# Tuning a minibinder against a protein adenylyltransferase

The target is a protein adenylyltransferase from the Terrabacteria group, with the sequence: MTVDPYVDPRTGVLINKLGIADADQLQQAVADVSAARLGQLAIRPLAGLYDLVHLRQFHKRIFGDVFAWAGQIRSVQIFKETGFCLPQHIESYAADEFAKLAKDDYLKNLPLHQFVQKLAYYHAEINEMHPFREGNGRAQRAFLRQLASDAGYQLDWNLIDAEENTSAAVAAHQGDLEPLTRLLAVIVKSAGAHH

The starting design is an 80-residue minibinder: MTREERLRFLRGEEGGAPDPNAIRDPPDPDDGADNSDARAQRPRFARLLRNPVYNPSPGLRRVRDDVYAELLALVEAALR

Co-folded model of the target and the binder:
Amino acid sequence: MTVDPYVDPRTGVLINKLGIADADQLQQAVADVSAARLGQLAIRPLAGLYDLVHLRQFHKRIFGDVFAWAGQIRSVQIFKETGFCLPQHIESYAADEFAKLAKDDYLKNLPLHQFVQKLAYYHAEINEMHPFREGNGRAQRAFLRQLASDAGYQLDWNLIDAEENTSAAVAAHQGDLEPLTRLLAVIVKSAGAHH
Amino acid sequence: MTREERLRFLRGEEGGAPDPNAIRDPPDPDDGADNSDARAQRPRFARLLRNPVYNPSPGLRRVRDDVYAELLALVEAALR
Repeated sequence: MTVDPYVDPRTGVLINKLGIADADQLQQAVADVSAARLGQLAIRPLAGLYDLVHLRQFHKRIFGDVFAWAGQIRSVQIFKETGFCLPQHIESYAADEFAKLAKDDYLKNLPLHQFVQKLAYYHAEINEMHPFREGNGRAQRAFLRQLASDAGYQLDWNLIDAEENTSAAVAAHQGDLEPLTRLLAVIVKSAGAHH
Repeated sequence: MTREERLRFLRGEEGGAPDPNAIRDPPDPDDGADNSDARAQRPRFARLLRNPVYNPSPGLRRVRDDVYAELLALVEAALR
């Protein structure tokens, strides 16, 4: 049996700063605290270079009140249908992909269709990295929303429900980027658009 | 190298066997948690402040108070 160092063996829930031992209570506290911190990030962008350090800073801002390991790259392998990036490969994988993002000029000066295609690519690659033990989706979405805003696009994750978002992410993890690309095409708009 | 071949390498799946120590990633409970409008967050802040679950310890109370005070101040500044 694999020991998960992130779980308190006495309670069966993730070790947390809040002293919560009940799974449902922890889940609710995480949801509420992270939503509040995501609201903060929407008003006060987090300065950075759109690299792994910056992605880790998003995670720390969102989850640092709850988890002492917030912003830290995981030490364990995780999977859904197939594995995500091995812990020992995360830093090199991220360095390669974020160097490409810098070469793409952080997706600035792209027409909408090209912006969406590139956004789908980086969304899928960051999802494959899956750098954190928990909360990868929220950190990734906040990171990408800010990237889009800096590039002149509004990325509004609230226009879709969680099932659609999850389904697109699962398809991308399995190698099919088309559902994710179509989803992003619906939720990305030019910044400053009225309505 | 194809994207699929690269991913198999990065995942440690080139030998065909999954990592026996890998941990299942749980369902992501972030439905509706992303919100770009701080004013829309006021009801959630109010629930955080009043929910008995979030007041079981001084640590949780401190986080609640810090988050609320900071976001309220930022919302008020944005309204000017």

The site is an extended one. Binder helix 1 lies against target H89, Y93, E125 and E128. A long binder loop follows target Q77 and F79, then passes the basic R138 and R141. Binder helices 2 and 3 cover the helical stretch of the target from Q25 to I43.

All structures and outcomes here are computed predictions, not measurements. Each trial is compared with the baseline, the best design so far.

## Trial 1: L74A

Binder L74, in helix 3, rests against target Q40, I43 and R44. Modeling suggests that with L74A the binder retains its affinity. Alanine only grazes target I43, so the lost packing probably contributes little. The baseline keeps leucine.

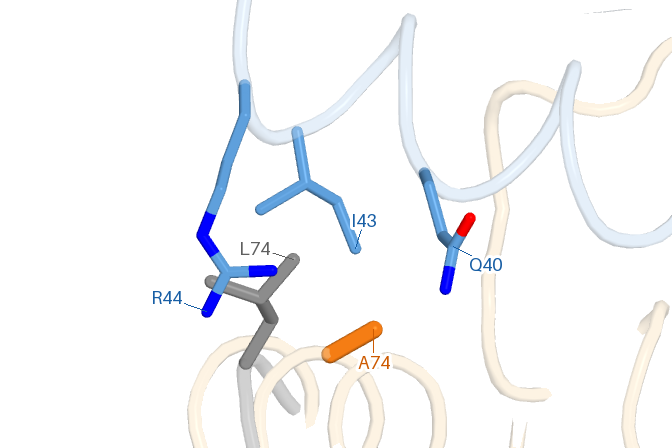
L74A beside target Q40, I43 and R44, with the old side chain gray, the new one orange and target residues blue. The close-ups each come from a single predicted structure, whose polar contacts are dashed; the text counts only contacts that most of the models share.

## Trial 2: I23V

In the long loop, binder I23 touches target D4 and V76 and forms backbone hydrogen bonds with Q77 and F79. If tested, I23V should come out level with the baseline. Valine, also β-branched, preserves all these contacts, suggesting that the extra carbon is dispensable. The change is not kept.

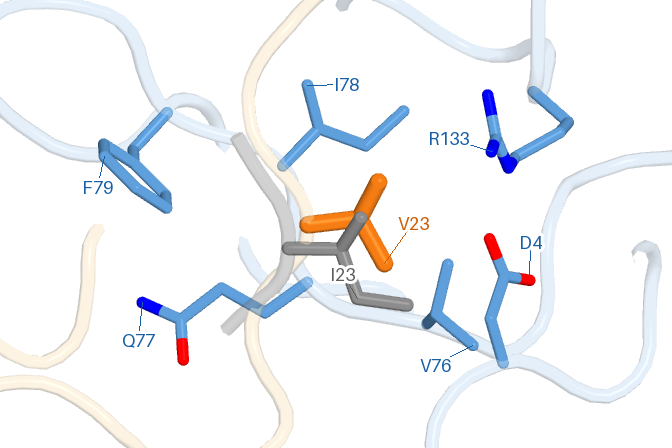
I23V among target D4, V76, Q77 and F79.

## Trial 3: E13N

Binder loop residue E13 hydrogen-bonds to the backbone of target G83. Variant E13N has a predicted affinity similar to the baseline's. Asparagine finds no lasting contact, which implies that the original bond is worth little. Glutamate stays.

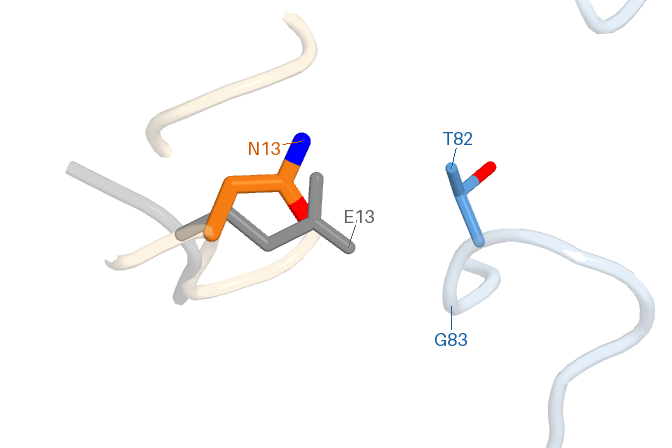
E13N near target T82 and G83.

## Trial 4: Y68F

Binder Y68, in helix 3, has no stable contact with the target. The binder with Y68F is predicted to outbind the baseline by a wide margin.

Phenylalanine settles against target D32, V33 and A36. Burying a hydroxyl without a hydrogen-bond partner is costly, so removing it probably lets the ring occupy this largely nonpolar patch. Elsewhere, binder P26, S36 and A38 gain packing, while binder Y54 loses its bonds to the target backbone. Y68F joins the baseline.

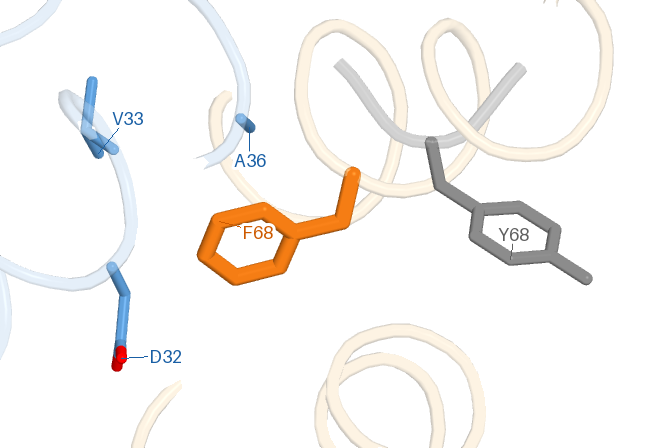
Y68F with target D32, V33 and A36.

## Trial 5: R3K

Binder R3, in helix 1, forms a salt bridge with target E125. For R3K, we expect binding on par with the baseline's. Lysine makes no persistent contact, and binder R6 also loses its bridge to target E125. Competition from water may limit the value of these pairs. Arginine is retained.

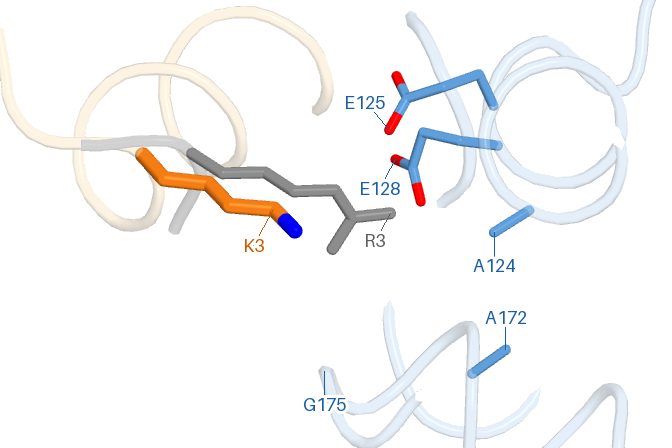
R3K near target E125 and E128.

## Trial 6: D34Y

Binder loop residue D34 touches target W157, bonds through its backbone to N158 and lies near the like-charged D156. Modeling suggests that D34Y leaves affinity about the same. Tyrosine hydrogen-bonds to target R141 and N165 and lies against R141, W157 and A162. Binder N35 and S36 lose their packing, however, which may cancel the gain. The baseline is unchanged.

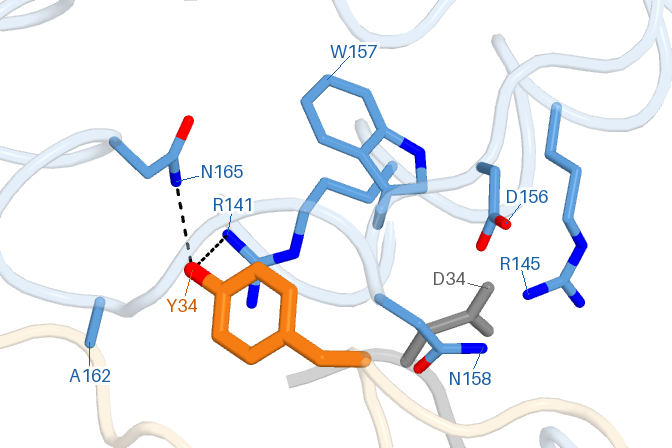
D34Y among target R141, W157, A162 and N165.

## Trial 7: R24W

Binder R24, in the long loop, leans on target F79. In a test, R24W would be expected to tie with the baseline. Tryptophan meets the same ring and gains no other partner, so its bulk apparently adds little. The change is set aside.

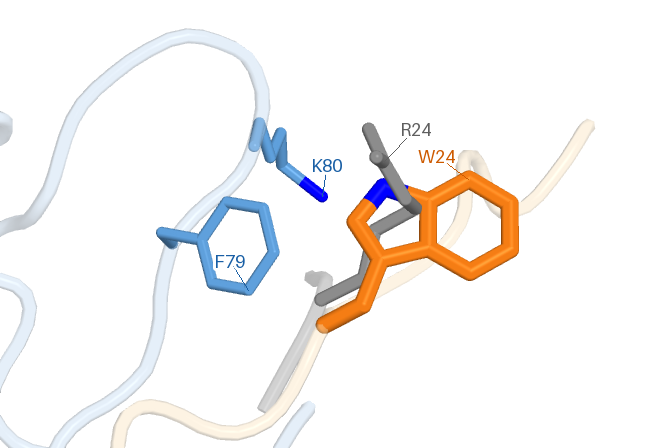
R24W beside target F79 and K80.

## Trial 8: Y54H

Binder Y54, in the loop between helices 2 and 3, sits against target A29 and D32 and hydrogen-bonds to D32. Variant Y54H has a far lower predicted affinity than the baseline.

Histidine holds no consistent contact, and binder F68 loses touch with target V33. The smaller, more polar ring probably cannot both cover the helix surface and reach the carboxylate as tyrosine does. The baseline keeps Y54.

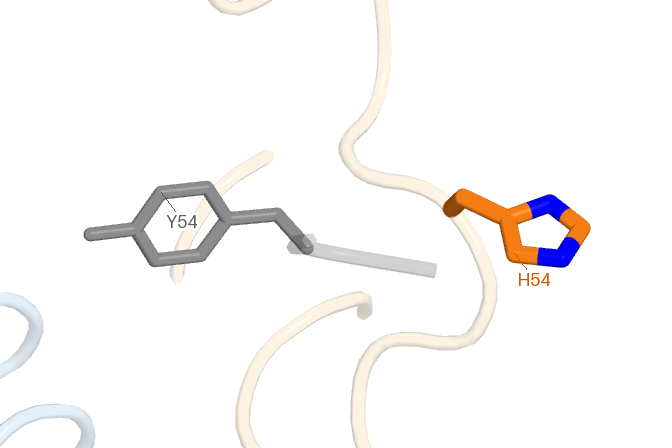
Y54H, with the old binder laid onto the new pose and no target residue close enough to draw.

## Trial 9: A22V

Binder loop residue A22 contacts target Q77 and F79. The binder with A22V is predicted to match the baseline. Valine has the same partners, suggesting that a methyl group already supplies the useful packing. Alanine stays.

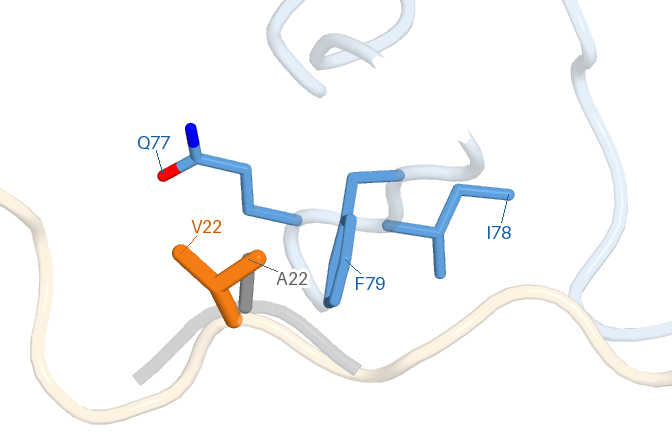
A22V alongside target Q77, I78 and F79.

## Trial 10: N21T

Binder N21, in the long loop, only brushes target T2. For N21T, expected binding is comparable to the baseline's. Threonine is just as loosely engaged, as might be expected at the rim of an interface. It is not carried forward.

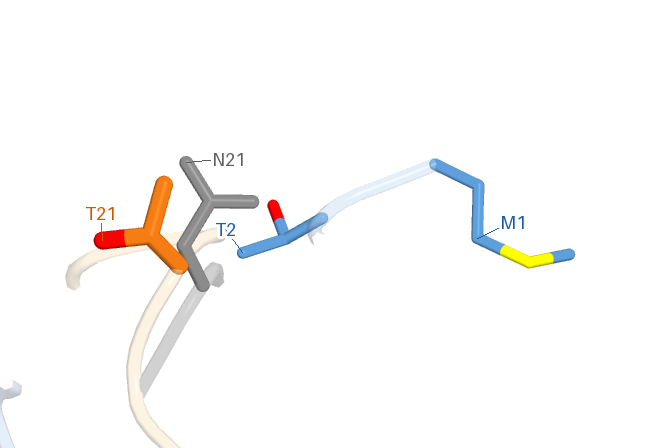
N21T near target M1 and T2.

## Trial 11: P20N

Binder loop residue P20 also makes only glancing contact with target T2. Modeling suggests that affinity holds steady with P20N. The new residue's backbone hydrogen-bonds to target T2, but greater loop flexibility may offset that bond. Proline remains.

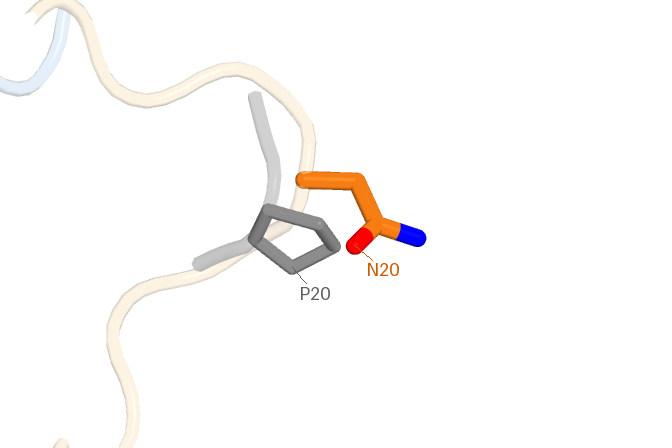
P20N, with no target residue close enough to draw.

## Trial 12: A38P

Binder A38, in helix 2, lies against target G39. If tested, A38P should bind about as well as the baseline. Proline keeps that contact and reaches target I43. It is probably tolerated because it sits near the start of the helix, where a backbone NH is less needed. The baseline keeps alanine.

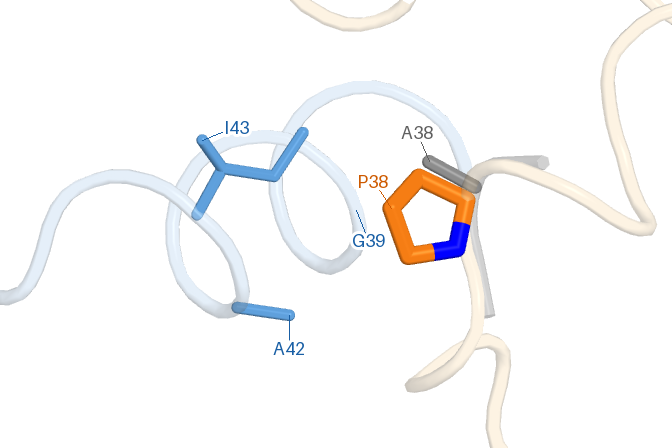
A38P facing target G39, A42 and I43.

## Trial 13: D31M

Binder loop residue D31 forms a salt bridge with target R141, touches A162 and hydrogen-bonds to T166. The computed affinity of variant D31M is close to the baseline's. Methionine trades these interactions for packing against target N165, and the contacts do not explain why this costs so little. Aspartate stays.

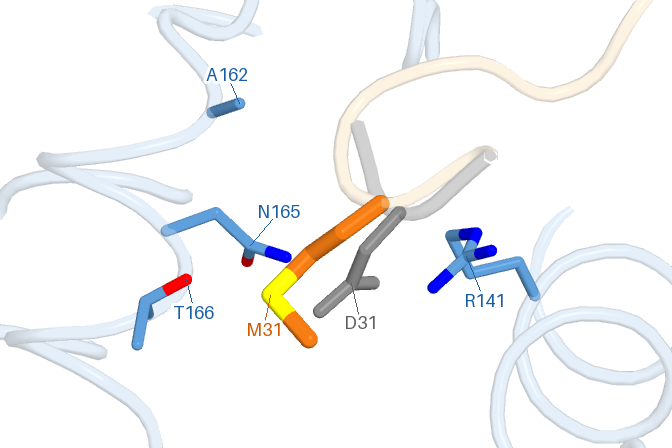
D31M among target R141, A162, N165 and T166.

## Trial 14: F9L

Binder F9, in helix 1, rests on target H89. The binder with F9L is expected to equal the baseline. Leucine merely skims target L86 and H89, so the aromatic contact seems nonessential. The change is not adopted.

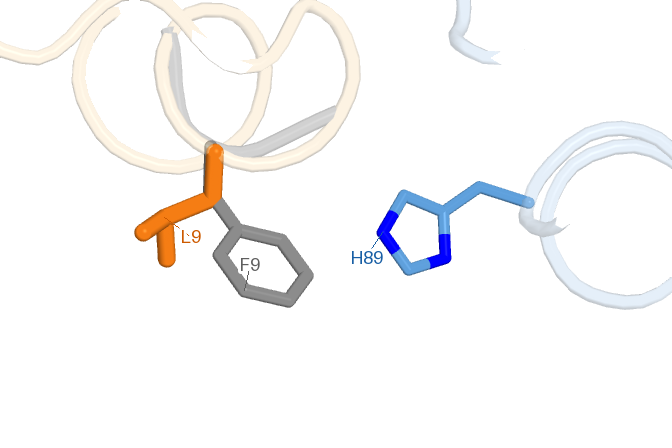
F9L beside target H89.

## Trial 15: E13D

This change shortens binder E13, the loop residue bonded to the backbone of target G83. For E13D, we expect binding much like the baseline's. Aspartate keeps the charge but loses the contact, suggesting, as E13N does, that the bond is optional. The baseline stands.

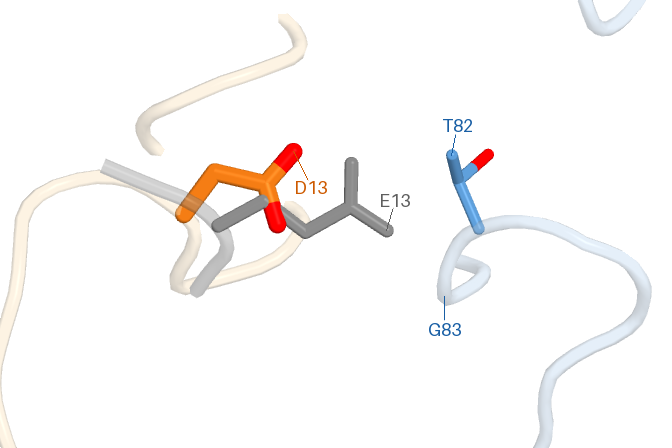
E13D near target T82 and G83.

## Trial 16: N21D

This change puts a negative charge on binder N21, which lightly touches target T2. Modeling suggests that with N21D the binder keeps its affinity. Aspartate remains marginal and no other contact shifts, again consistent with a peripheral position. Asparagine stays.

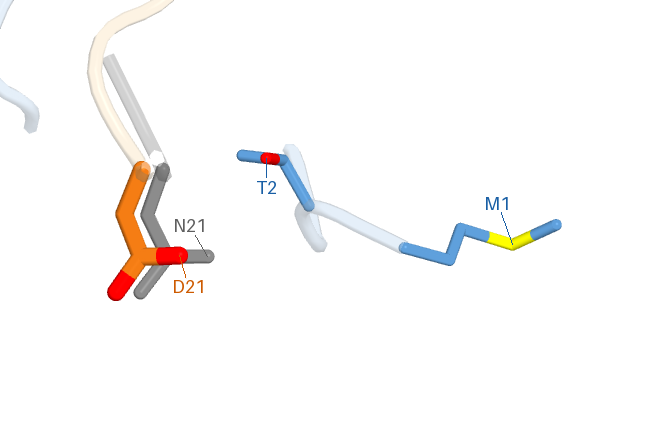
N21D near target M1 and T2.

## Trial 17: G32D

Binder loop residue G32 has faint contacts with target R141, W157, N158, I160 and N165. If tested, G32D should finish even with the baseline. Aspartate touches target A162 and hydrogen-bonds to T166 and, through its backbone, to N165. Meanwhile binder D25 loses its salt bridge to target K80, so gains and losses along the loop may balance. Glycine is retained.

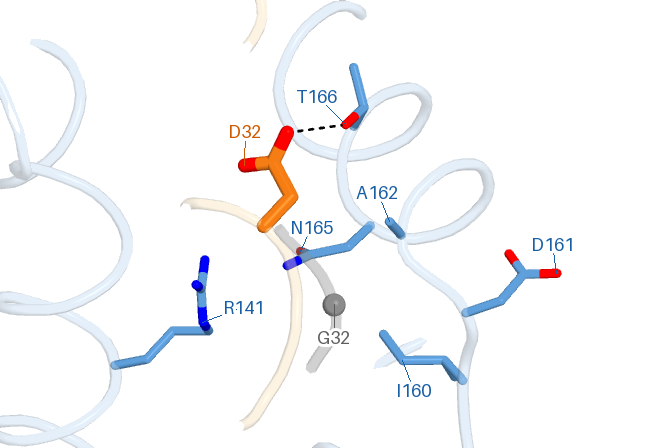
G32D among target R141, A162, N165 and T166.

## Trial 18: S36V

Binder S36, in the loop just before helix 2, touches target R145. Variant S36V has a higher predicted affinity than the baseline.

Valine keeps that contact and also nestles against target L38, G39 and A42. Its branched hydrocarbon probably suits this nonpolar surface better than a serine hydroxyl. Nearby, binder D34 gains a salt bridge to target R141, although binder D30 loses its bridge to target R138. S36V joins the baseline.

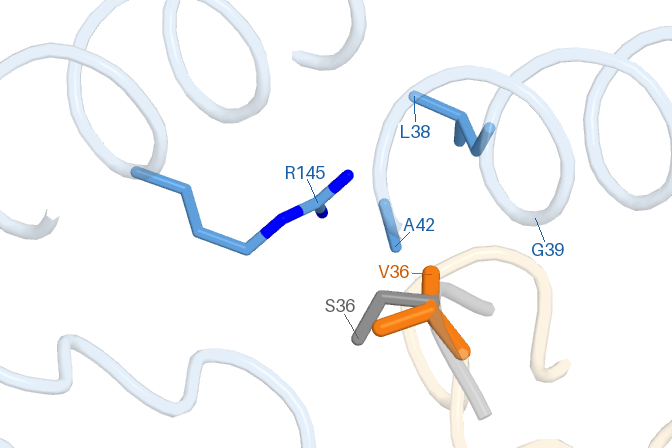
S36V with target L38, G39, A42 and R145.

## The resulting design

The best design overall is S36V/Y68F, predicted to bind far better than the start, with a confidently modeled interface.

Its sequence is: MTREERLRFLRGEEGGAPDPNAIRDPPDPDDGADNVDARAQRPRFARLLRNPVYNPSPGLRRVRDDVFAELLALVEAALR

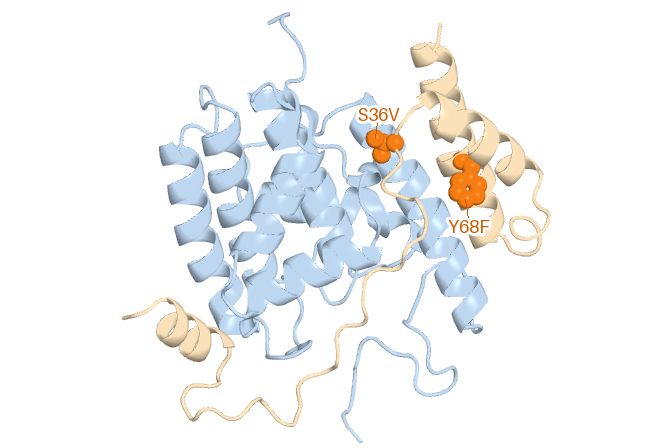
The final complex, with the target pale blue, the binder pale orange and the side chains of S36V/Y68F as orange spheres.

## What this target wants from a binder

The predictions favor close packing along the target helix from A29 to A42. Binder position 68 does better with phenylalanine than tyrosine against target D32, V33 and A36. Binder position 36 prefers a small hydrophobic side chain, valine, to serine beside target L38, G39 and A42. Binder position 54 favors tyrosine, which both packs and hydrogen-bonds to target D32. A hydroxyl thus appears useful where it has a partner and unhelpful against nonpolar surface.

The rest of the modeled interface includes backbone pairing of binder I23 and D25 with the target loop around F79, and contacts from binder L10 and R11 in helix 1. No trial removes these, so their contribution is unknown. Binder positions 3, 9, 13, 20 to 24, 31, 32, 34, 38 and 74 accept the single changes tried with little predicted effect.

The predictions argue against histidine at binder position 54 and against restoring tyrosine at 68 or serine at 36. They also give little reason to add bulk or charge elsewhere in the long loop, where new contacts often come with the loss of others.